An antibody Fv against a Kurthia SLAP domain-containing protein

The binder covered a helical patch near the N-terminus of a SLAP domain-containing protein from Kurthia, along with neighbouring strands and loops. This surface mixed hydrophobic side chains with charged and polar ones.

Target sequence: MQLQYEKSWDKALASVDRTRIEQLFLHAKKSENFTAIREAVNHQETLLISVLIHNHSEKTLVFDQTSLDYELDGQHIATALFTLPQLKIPPHTSMPWTFLFPKGSYVRCDSYAGGTLSWTNVHQIK

Starting Fv: VH: QVQLKESGPGLVAPSQSLSITCTVSGFSLRIANINWVRQPPGKGLEWLGMITLFEFEYYNSALKSRLSISKDNSKSQVFLKMNSLHTDDTARYYCARFLNYALMYWGQGTTLTVSS VL: DIQMTQSPASLSASVGETVTITCRASGNINNYLAWYQQKQGKSPQLLVYYATNLADGVPSRFSGSGSGTQYSLKINSLQPEDFGSYYCQHSYTTPYTFGGGTKLEIK

The predicted pose of the binder on its target:
Amino acid sequence: MQLQYEKSWDKALASVDRTRIEQLFLHAKKSENFTAIREAVNHQETLLISVLIHNHSEKTLVFDQTSLDYELDGQHIATALFTLPQLKIPPHTSMPWTFLFPKGSYVRCDSYAGGTLSWTNVHQIK
Amino acid sequence: QVQLKESGPGLVAPSQSLSITCTVSGFSLRIANINWVRQPPGKGLEWLGMITLFEFEYYNSALKSRLSISKDNSKSQVFLKMNSLHTDDTARYYCARFLNYALMYWGQGTTLTVSS
Amino acid sequence: DIQMTQSPASLSASVGETVTITCRASGNINNYLAWYQQKQGKSPQLLVYYATNLADGVPSRFSGSGSGTQYSLKINSLQPEDFGSYYCQHSYTTPYTFGGGTKLEIK
């Protein structure tokens, strides 16, 4: 496994966040598809789920009409479809990303920490 | 083509709150790291804080209890709020875009005077 | 918090001279060090990033050096437009502290 950044992220990433992501990458379990970085709700009431995405496969991972679920303490919080042409994750590569769940698309909670992002349908081809 | 422009109230009384808006163009704010810096008259630069592309907020330790940074990606705006103003907060306030480990693009700055 | 000690606080020099401005960090900043120039009444402008890299459009008479806790900005063959204030800043850990500045004046 190797750690990479999408081109725009690599230019913009603060040193403190880069160090945090590197430590998360080093301690990530081989069974994880996603490692949590941060959860937040912004001033527009958008839920931001920032994760390190792990592509364990021999194929490039892409997001094209890809469904993701966010669950917290066994409860469904949100589901959304993502088409992200700028995000192509090479084989055996981890990359950070932030998934956005718009206002009204998620169950309101006091905190979103400790939840799990997961695939609804996994597409390993492209 | 990258531009940042600060706008604020200019003059504010002590104990009131400050709100300064940084309006950006020529890049996507959604994946940008925006910093706030101030400079009192005749003095040096002081880092205030930043909002990162993860929307993490980091603040100057001495000012943390009075500062808030937020953004609206759809309006291409970043906001600095400071509560409980003192006359020592009189300064020129800048927003700047962090790239390549440094503050690469700066706004022109806006002057805040805190006076009764 | 990492403190930046910049010296000298002021410097007088003639056009054509070579000057060096230094910054010392209170802890290792791993080359996360930038230099800025500020002309009177203007916004700061980036000169050097990551200790040694010149920003686009910066003349080659400027150079950054150093590592660990000790860093320098060198200006060869000073030109009239080089007079102004200079600041270092680290970006290793928050807060991203600036040095106290150096005012470079014509002799």

All effects on binding described here, like the structures themselves, were computed by structure prediction and were not measured. Binder residues carry H: or L: for the heavy or light chain, and target residues have no prefix. Numbering runs sequentially along each chain rather than following an antibody scheme. Each step was made on, and compared with, the working design, meaning the best so far.

1. H:Asn33→Asp came with H:Phe56→Tyr. The CDR-H1 asparagine had grazed Ala12 and Ala14, while the CDR-H2 phenylalanine lay against Asp17, Arg20 and Arg38. The pair ranked far worse. H:Tyr56 kept only Arg38, H:Asp33 grazed only Ala12, and H:Tyr58 lost its hydrogen bond to Asp17. Either the added charge or the hydroxyl may have disturbed the fit around Asp17.

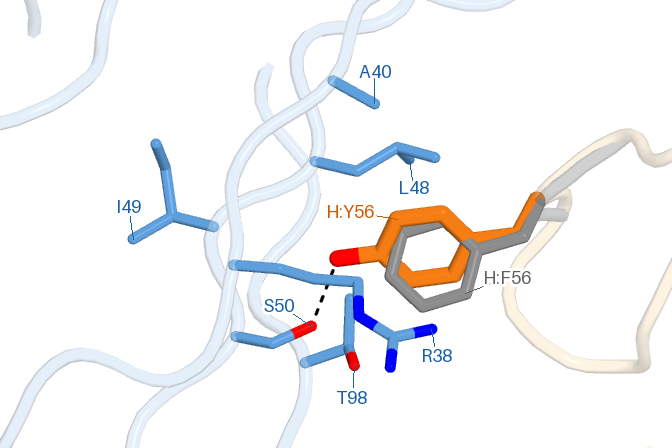
H:Phe56→Tyr near Arg38, Ala40 and Leu48, with the old binder laid onto the new pose, the old side chain gray, the new one orange and target residues blue. In every panel, a dashed line is a polar contact in that particular model; some don't hold up in repeat predictions, and the text doesn't count them.

2. H:Leu53→Phe enlarged a CDR-H2 residue resting on Trp9 and Leu13, and L:Tyr32→Phe removed the hydroxyl from a CDR-L1 ring against Ser15. The result was inferior by the score. Both kept their partners, H:Phe53 added Ala12, and further contacts formed elsewhere, so the contacts did not explain the decline.

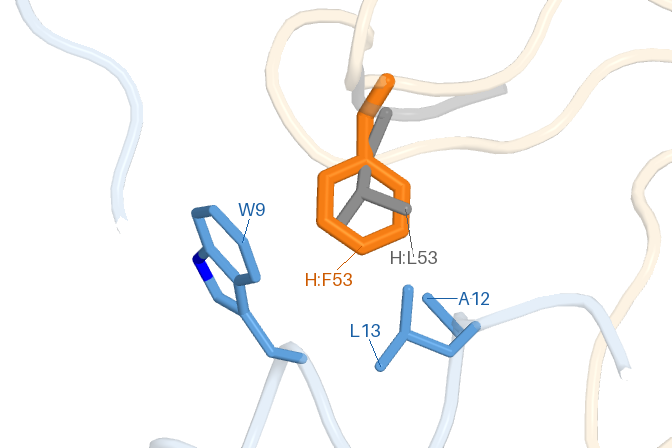
H:Leu53→Phe beside Trp9, Ala12 and Leu13.

3. H:Leu53→Trp alone replaced the same leucine on Trp9 and Leu13. It was predicted to be severely damaging. The variant could not be placed reliably on the target; the indole was plausibly too large for this site.

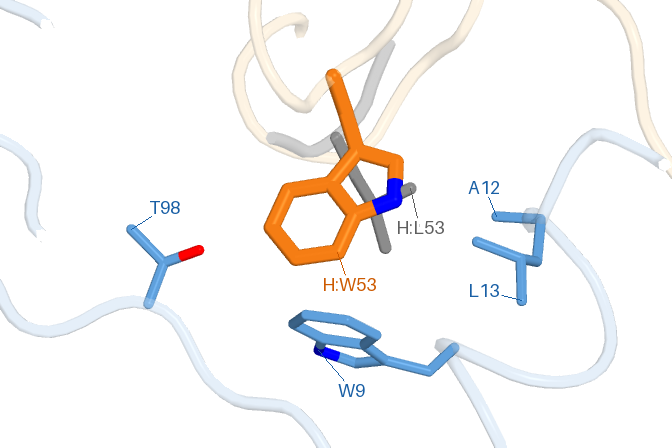
H:Leu53→Trp with Trp9, Ala12, Leu13 and Thr98.

4. H:Leu99→Ile moved the branch point of a CDR-H3 side chain touching Lys11 and Ala12. The substitution was predicted to be tolerated, without benefit, and was not kept. Isoleucine held only Lys11, but new packing elsewhere on Ala14, Asp17 and Arg18 may have compensated.

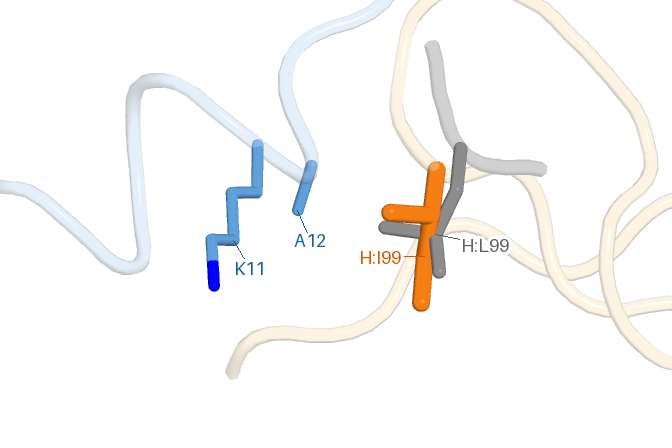
H:Leu99→Ile beside Lys11 and Ala12.

5. H:Thr52→Ser and H:Phe54→Leu trimmed CDR-H2. The threonine had hydrogen-bonded to Asp17, and the phenylalanine had sat among Trp9, Leu13, Asp17, Ile21, Ile37 and Ser50. Together they were predicted to improve binding and entered the working design. H:Ser52 kept the bond, and H:Leu54 retained Trp9, Leu13 and Asp17. Meanwhile H:Tyr58 settled against Asp17, H:Phe98 met Ala14, and H:Tyr101 bonded to Arg18. Less bulk perhaps let the loops seat better, though neither substitution could be credited alone.

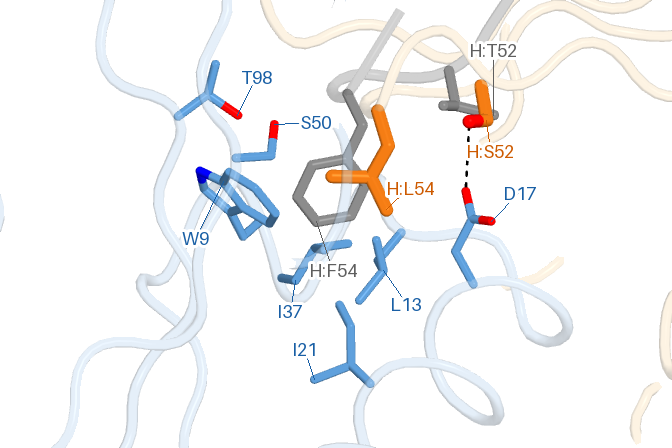
H:Phe54→Leu and H:Thr52→Ser near Trp9, Leu13, Asp17 and Ile37.

6. H:Ile31→Tyr altered a CDR-H1 residue now just brushing Ser8 and Ala12, and L:Tyr92→Phe a CDR-L3 residue whose backbone bonded to Ser15. This combination was expected to hurt. H:Tyr31 only skimmed Ala12, and L:Phe92 only skimmed Ser15 and Val16. Losing the Ser15 bond and that between H:Tyr101 and Arg18 probably outweighed a new one from H:Asn33 to the Ala12 backbone.

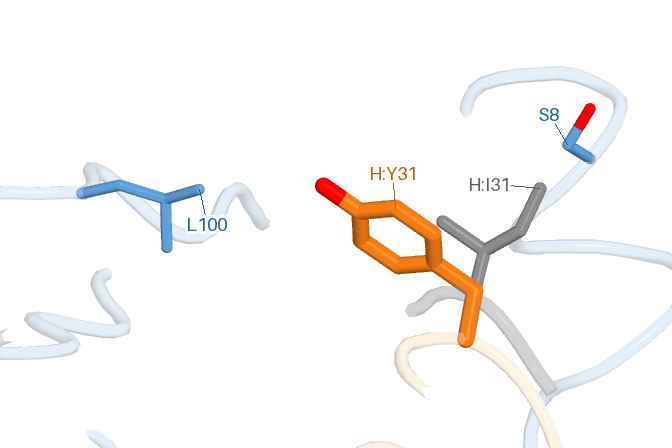
H:Ile31→Tyr with Ser8 and Leu100.

7. H:Phe98→Glu exchanged the CDR-H3 ring lying on Ala14 for an acidic side chain. It was superior by the score and was carried forward. The glutamate made only glancing contact with Ala12 and Ala14, and L:Ser91 lost its backbone bond to Ser15, leaving the gain unexplained by contacts. Longer-range attraction to Lys11 or Arg18 was one possibility.

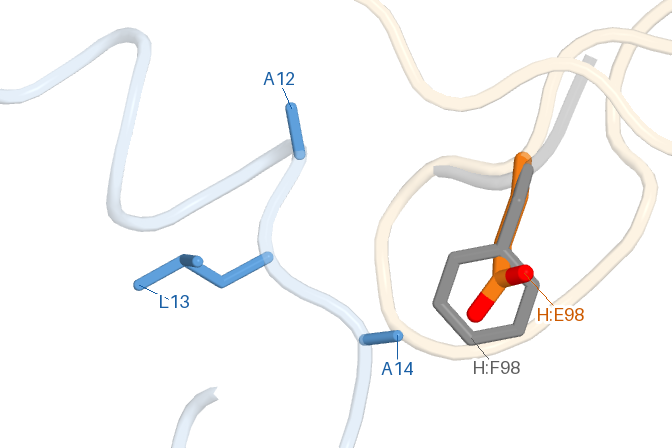
H:Phe98→Glu near Ala12, Leu13 and Ala14.

8. H:Leu99→Phe put a ring where leucine met Lys11 and Ala12. The design ranked far worse. Phenylalanine kept both partners and some contacts formed elsewhere, but H:Tyr101 lost its Ser15 packing and Arg18 bond, and L:Tyr92 its backbone bond to Ser15. The cost seemed to lie in how the surrounding loops responded in this particular design.

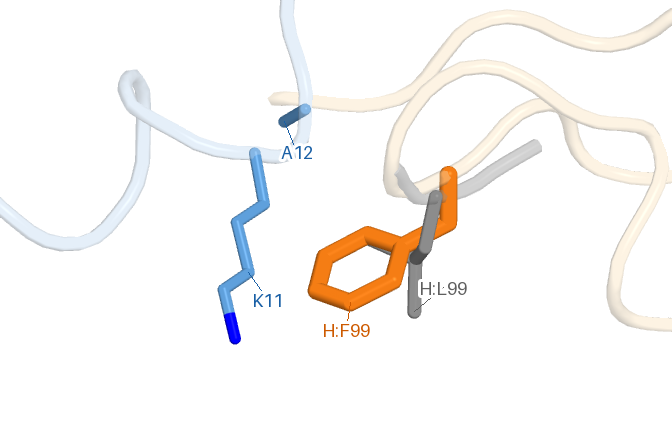
H:Leu99→Phe beside Lys11 and Ala12.

9. H:Tyr58→Phe was paired with L:Tyr96→Met. The CDR-H2 tyrosine had leaned on Val16 and Asp17 and hydrogen-bonded to Asp17 and Arg20; the CDR-L3 tyrosine scarcely reached Ala14. The step was predicted to impair binding greatly. H:Phe58 retained only Val16, and L:Met96 found no lasting partner. Removing a hydroxyl that served both charged residues was a likely cause, although the methionine may have contributed.

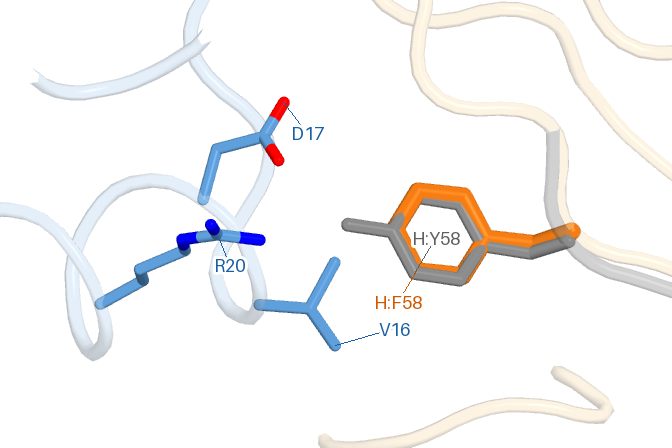
H:Tyr58→Phe with Val16, Asp17 and Arg20.

10. H:Leu54→Val shortened the side chain now touching Trp9, Asp17 and Ile37, while L:Tyr96→Met again replaced the ring near Ala14. This variant ranked worse. Valine fell short of Ile37, methionine remained disengaged, and H:Leu53 traded Ala12 for Leu13. H:Leu54's reach may have mattered, but its effect could not be separated from the light-chain change.

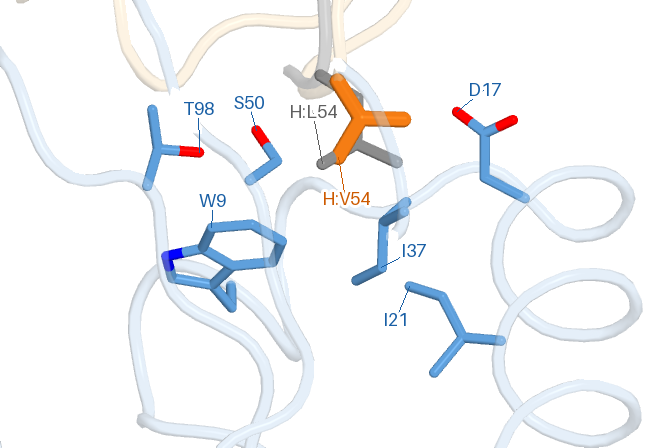
H:Leu54→Val near Trp9, Asp17, Ile21 and Ile37.

11. H:Arg30→Tyr changed a CDR-H1 residue resting on Leu100, and L:Tyr92→Gly removed the side chain of a residue bonded to Ser15 through its backbone. The pair was predicted to be advantageous and joined the working design. H:Tyr30 covered Leu48 and Leu100 and hydrogen-bonded to Asn42, while glycine preserved the backbone bond. H:Asn33, H:Leu53 and H:Glu55 also gained contacts. A ring tipped with a hydroxyl plausibly suited these leucines and their polar neighbour, though glycine may also have helped.

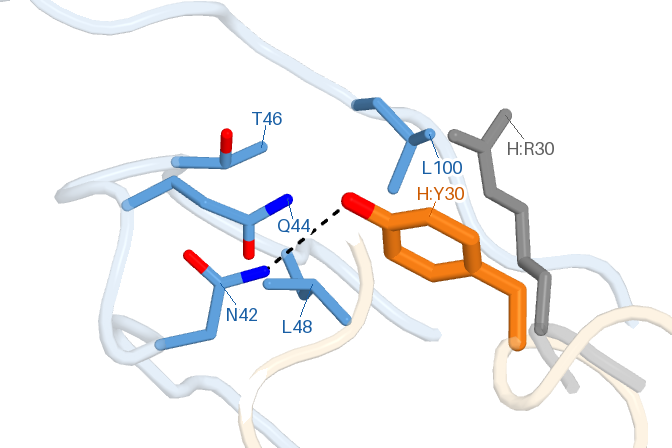
H:Arg30→Tyr among Asn42, Leu48 and Leu100.

12. L:Ser91→Glu and L:Tyr96→Ile both fell in CDR-L3, where the serine backbone bonded to Ser15 and the tyrosine grazed Ala14. The ranking hardly moved, and neither was kept. Glutamate preserved that bond, added another to the Ser15 backbone and touched Ala14, as did H:Glu98. However, L:Ile96 made no stable contact and L:Gly92 lost its Ser15 bond, so gains and losses may have cancelled.

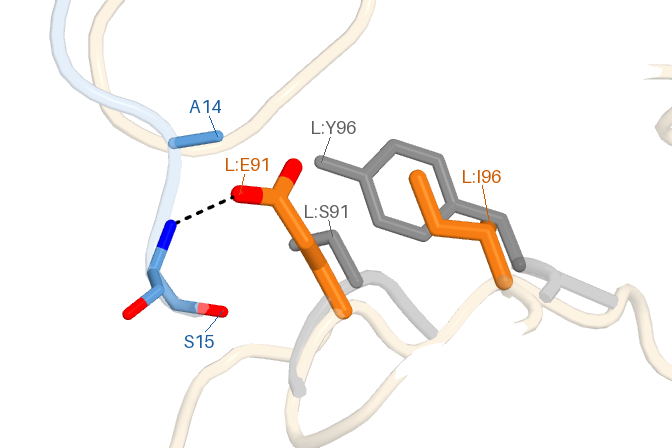
L:Ser91→Glu and L:Tyr96→Ile with Ala14 and Ser15.

13. L:Ser91→Ala removed the hydroxyl from the same Ser15-bonded residue. It was predicted to be neutral, and serine stayed. The bond survived, presumably because it required only the binder's main chain.

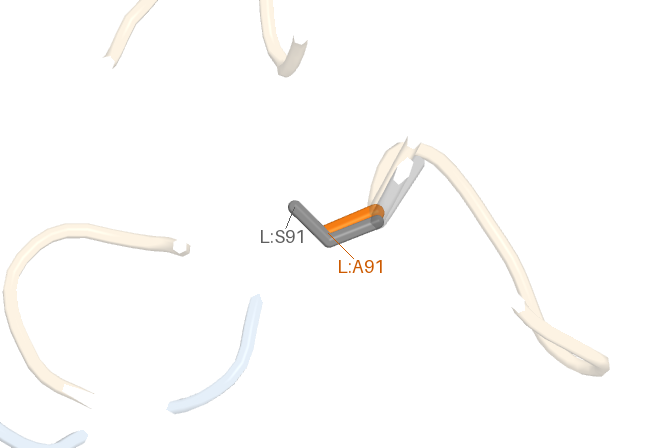
L:Ser91→Ala, with no target residue near enough to draw.

14. H:Leu99→Phe, at the leucine against Lys11 and Ala12, was repeated with H:Tyr30 and L:Gly92 now present. This time it ranked about level with the working design, which stayed unchanged. The ring touched only Lys11, and the losses elsewhere seen in step 8 did not recur, suggesting that its effect depended on the surrounding sequence.

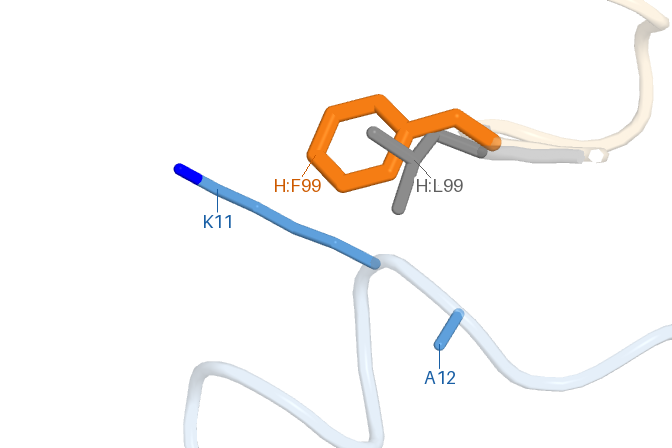
H:Leu99→Phe with Lys11 and Ala12.

15. H:Leu53→Tyr replaced the leucine nestled against Trp9, Ala12 and Leu13. It was far inferior by the score. Tyrosine kept only Trp9, while H:Tyr30 lost Leu48, H:Met50 lost Ala14 and H:Leu54 lost Ile37. Taken with steps 2 and 3, this suggested that aromatic rings fitted poorly here.

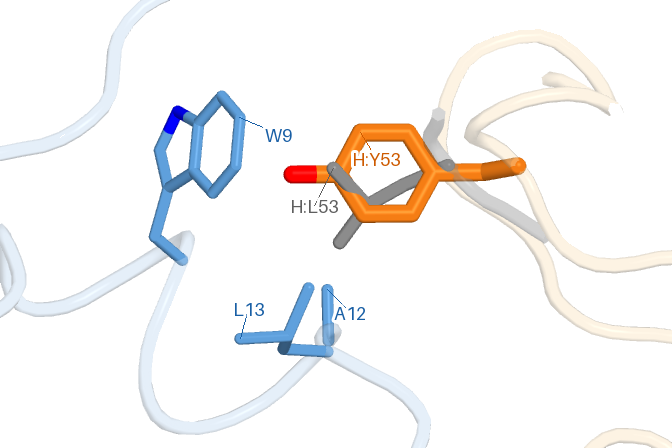
H:Leu53→Tyr beside Trp9, Ala12 and Leu13.

16. H:Tyr30→Thr removed the ring engaging Asn42, Leu48 and Leu100, and L:Tyr32→Lys the ring on Ser15. The two were expected to hurt and were not kept. Lysine still reached Ser15, but threonine had no persistent contact, and H:Glu55, H:Tyr101 and L:Ser91 lost interactions too. This fitted a useful role for H:Tyr30 without isolating it.

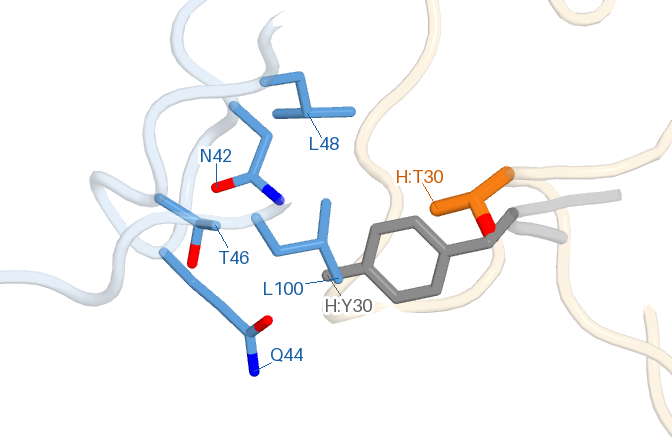
H:Tyr30→Thr near Asn42, Leu48 and Leu100.

The best design overall emerged from step 11 and ranked far better than the start, with a confidently predicted interface. It carried H:Arg30→Tyr, H:Thr52→Ser, H:Phe54→Leu, H:Phe98→Glu and L:Tyr92→Gly.

Final Fv: VH: QVQLKESGPGLVAPSQSLSITCTVSGFSLYIANINWVRQPPGKGLEWLGMISLLEFEYYNSALKSRLSISKDNSKSQVFLKMNSLHTDDTARYYCARELNYALMYWGQGTTLTVSS VL: DIQMTQSPASLSASVGETVTITCRASGNINNYLAWYQQKQGKSPQLLVYYATNLADGVPSRFSGSGSGTQYSLKINSLQPEDFGSYYCQHSGTTPYTFGGGTKLEIK

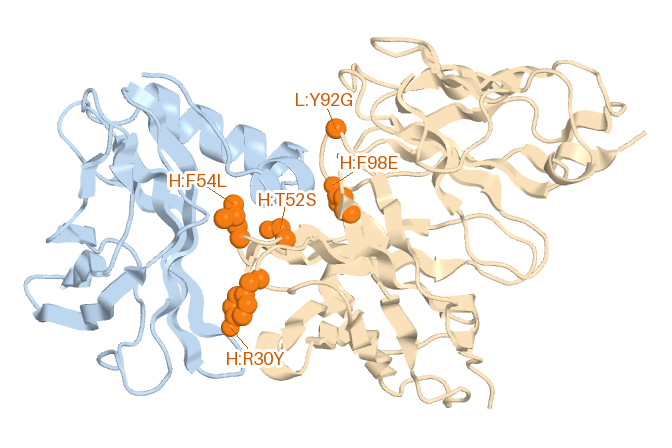
The whole final complex, with the target pale blue, the binder pale orange and side chains that differ from the start as orange spheres.

The predictions favored an interface centred on CDR-H2. Medium-sized aliphatic side chains, H:Leu53 and H:Leu54, covered Trp9, Leu13 and Ile37. The hydroxyl-bearing H:Ser52 and H:Tyr58 bonded to Asp17, the tyrosine also to Arg20, and H:Phe56 lay against Arg20 and Arg38. Around this core they favored H:Tyr30 by Asn42, Leu48 and Leu100, and H:Glu98 over phenylalanine, the only gain traced to a single substitution. CDR-L3 held Ser15 through backbone bonds, for which small residues sufficed.

The predictions argued against aromatic replacements for H:Leu53 and, less directly because the substitutions were paired, against shortening H:Leu54 or H:Tyr30, removing the H:Tyr58 hydroxyl, or combining H:Asp33 with H:Tyr56. Neither replacement for H:Leu99 offered a gain, and designs that lost the bond from H:Tyr101 to Arg18 ranked worse.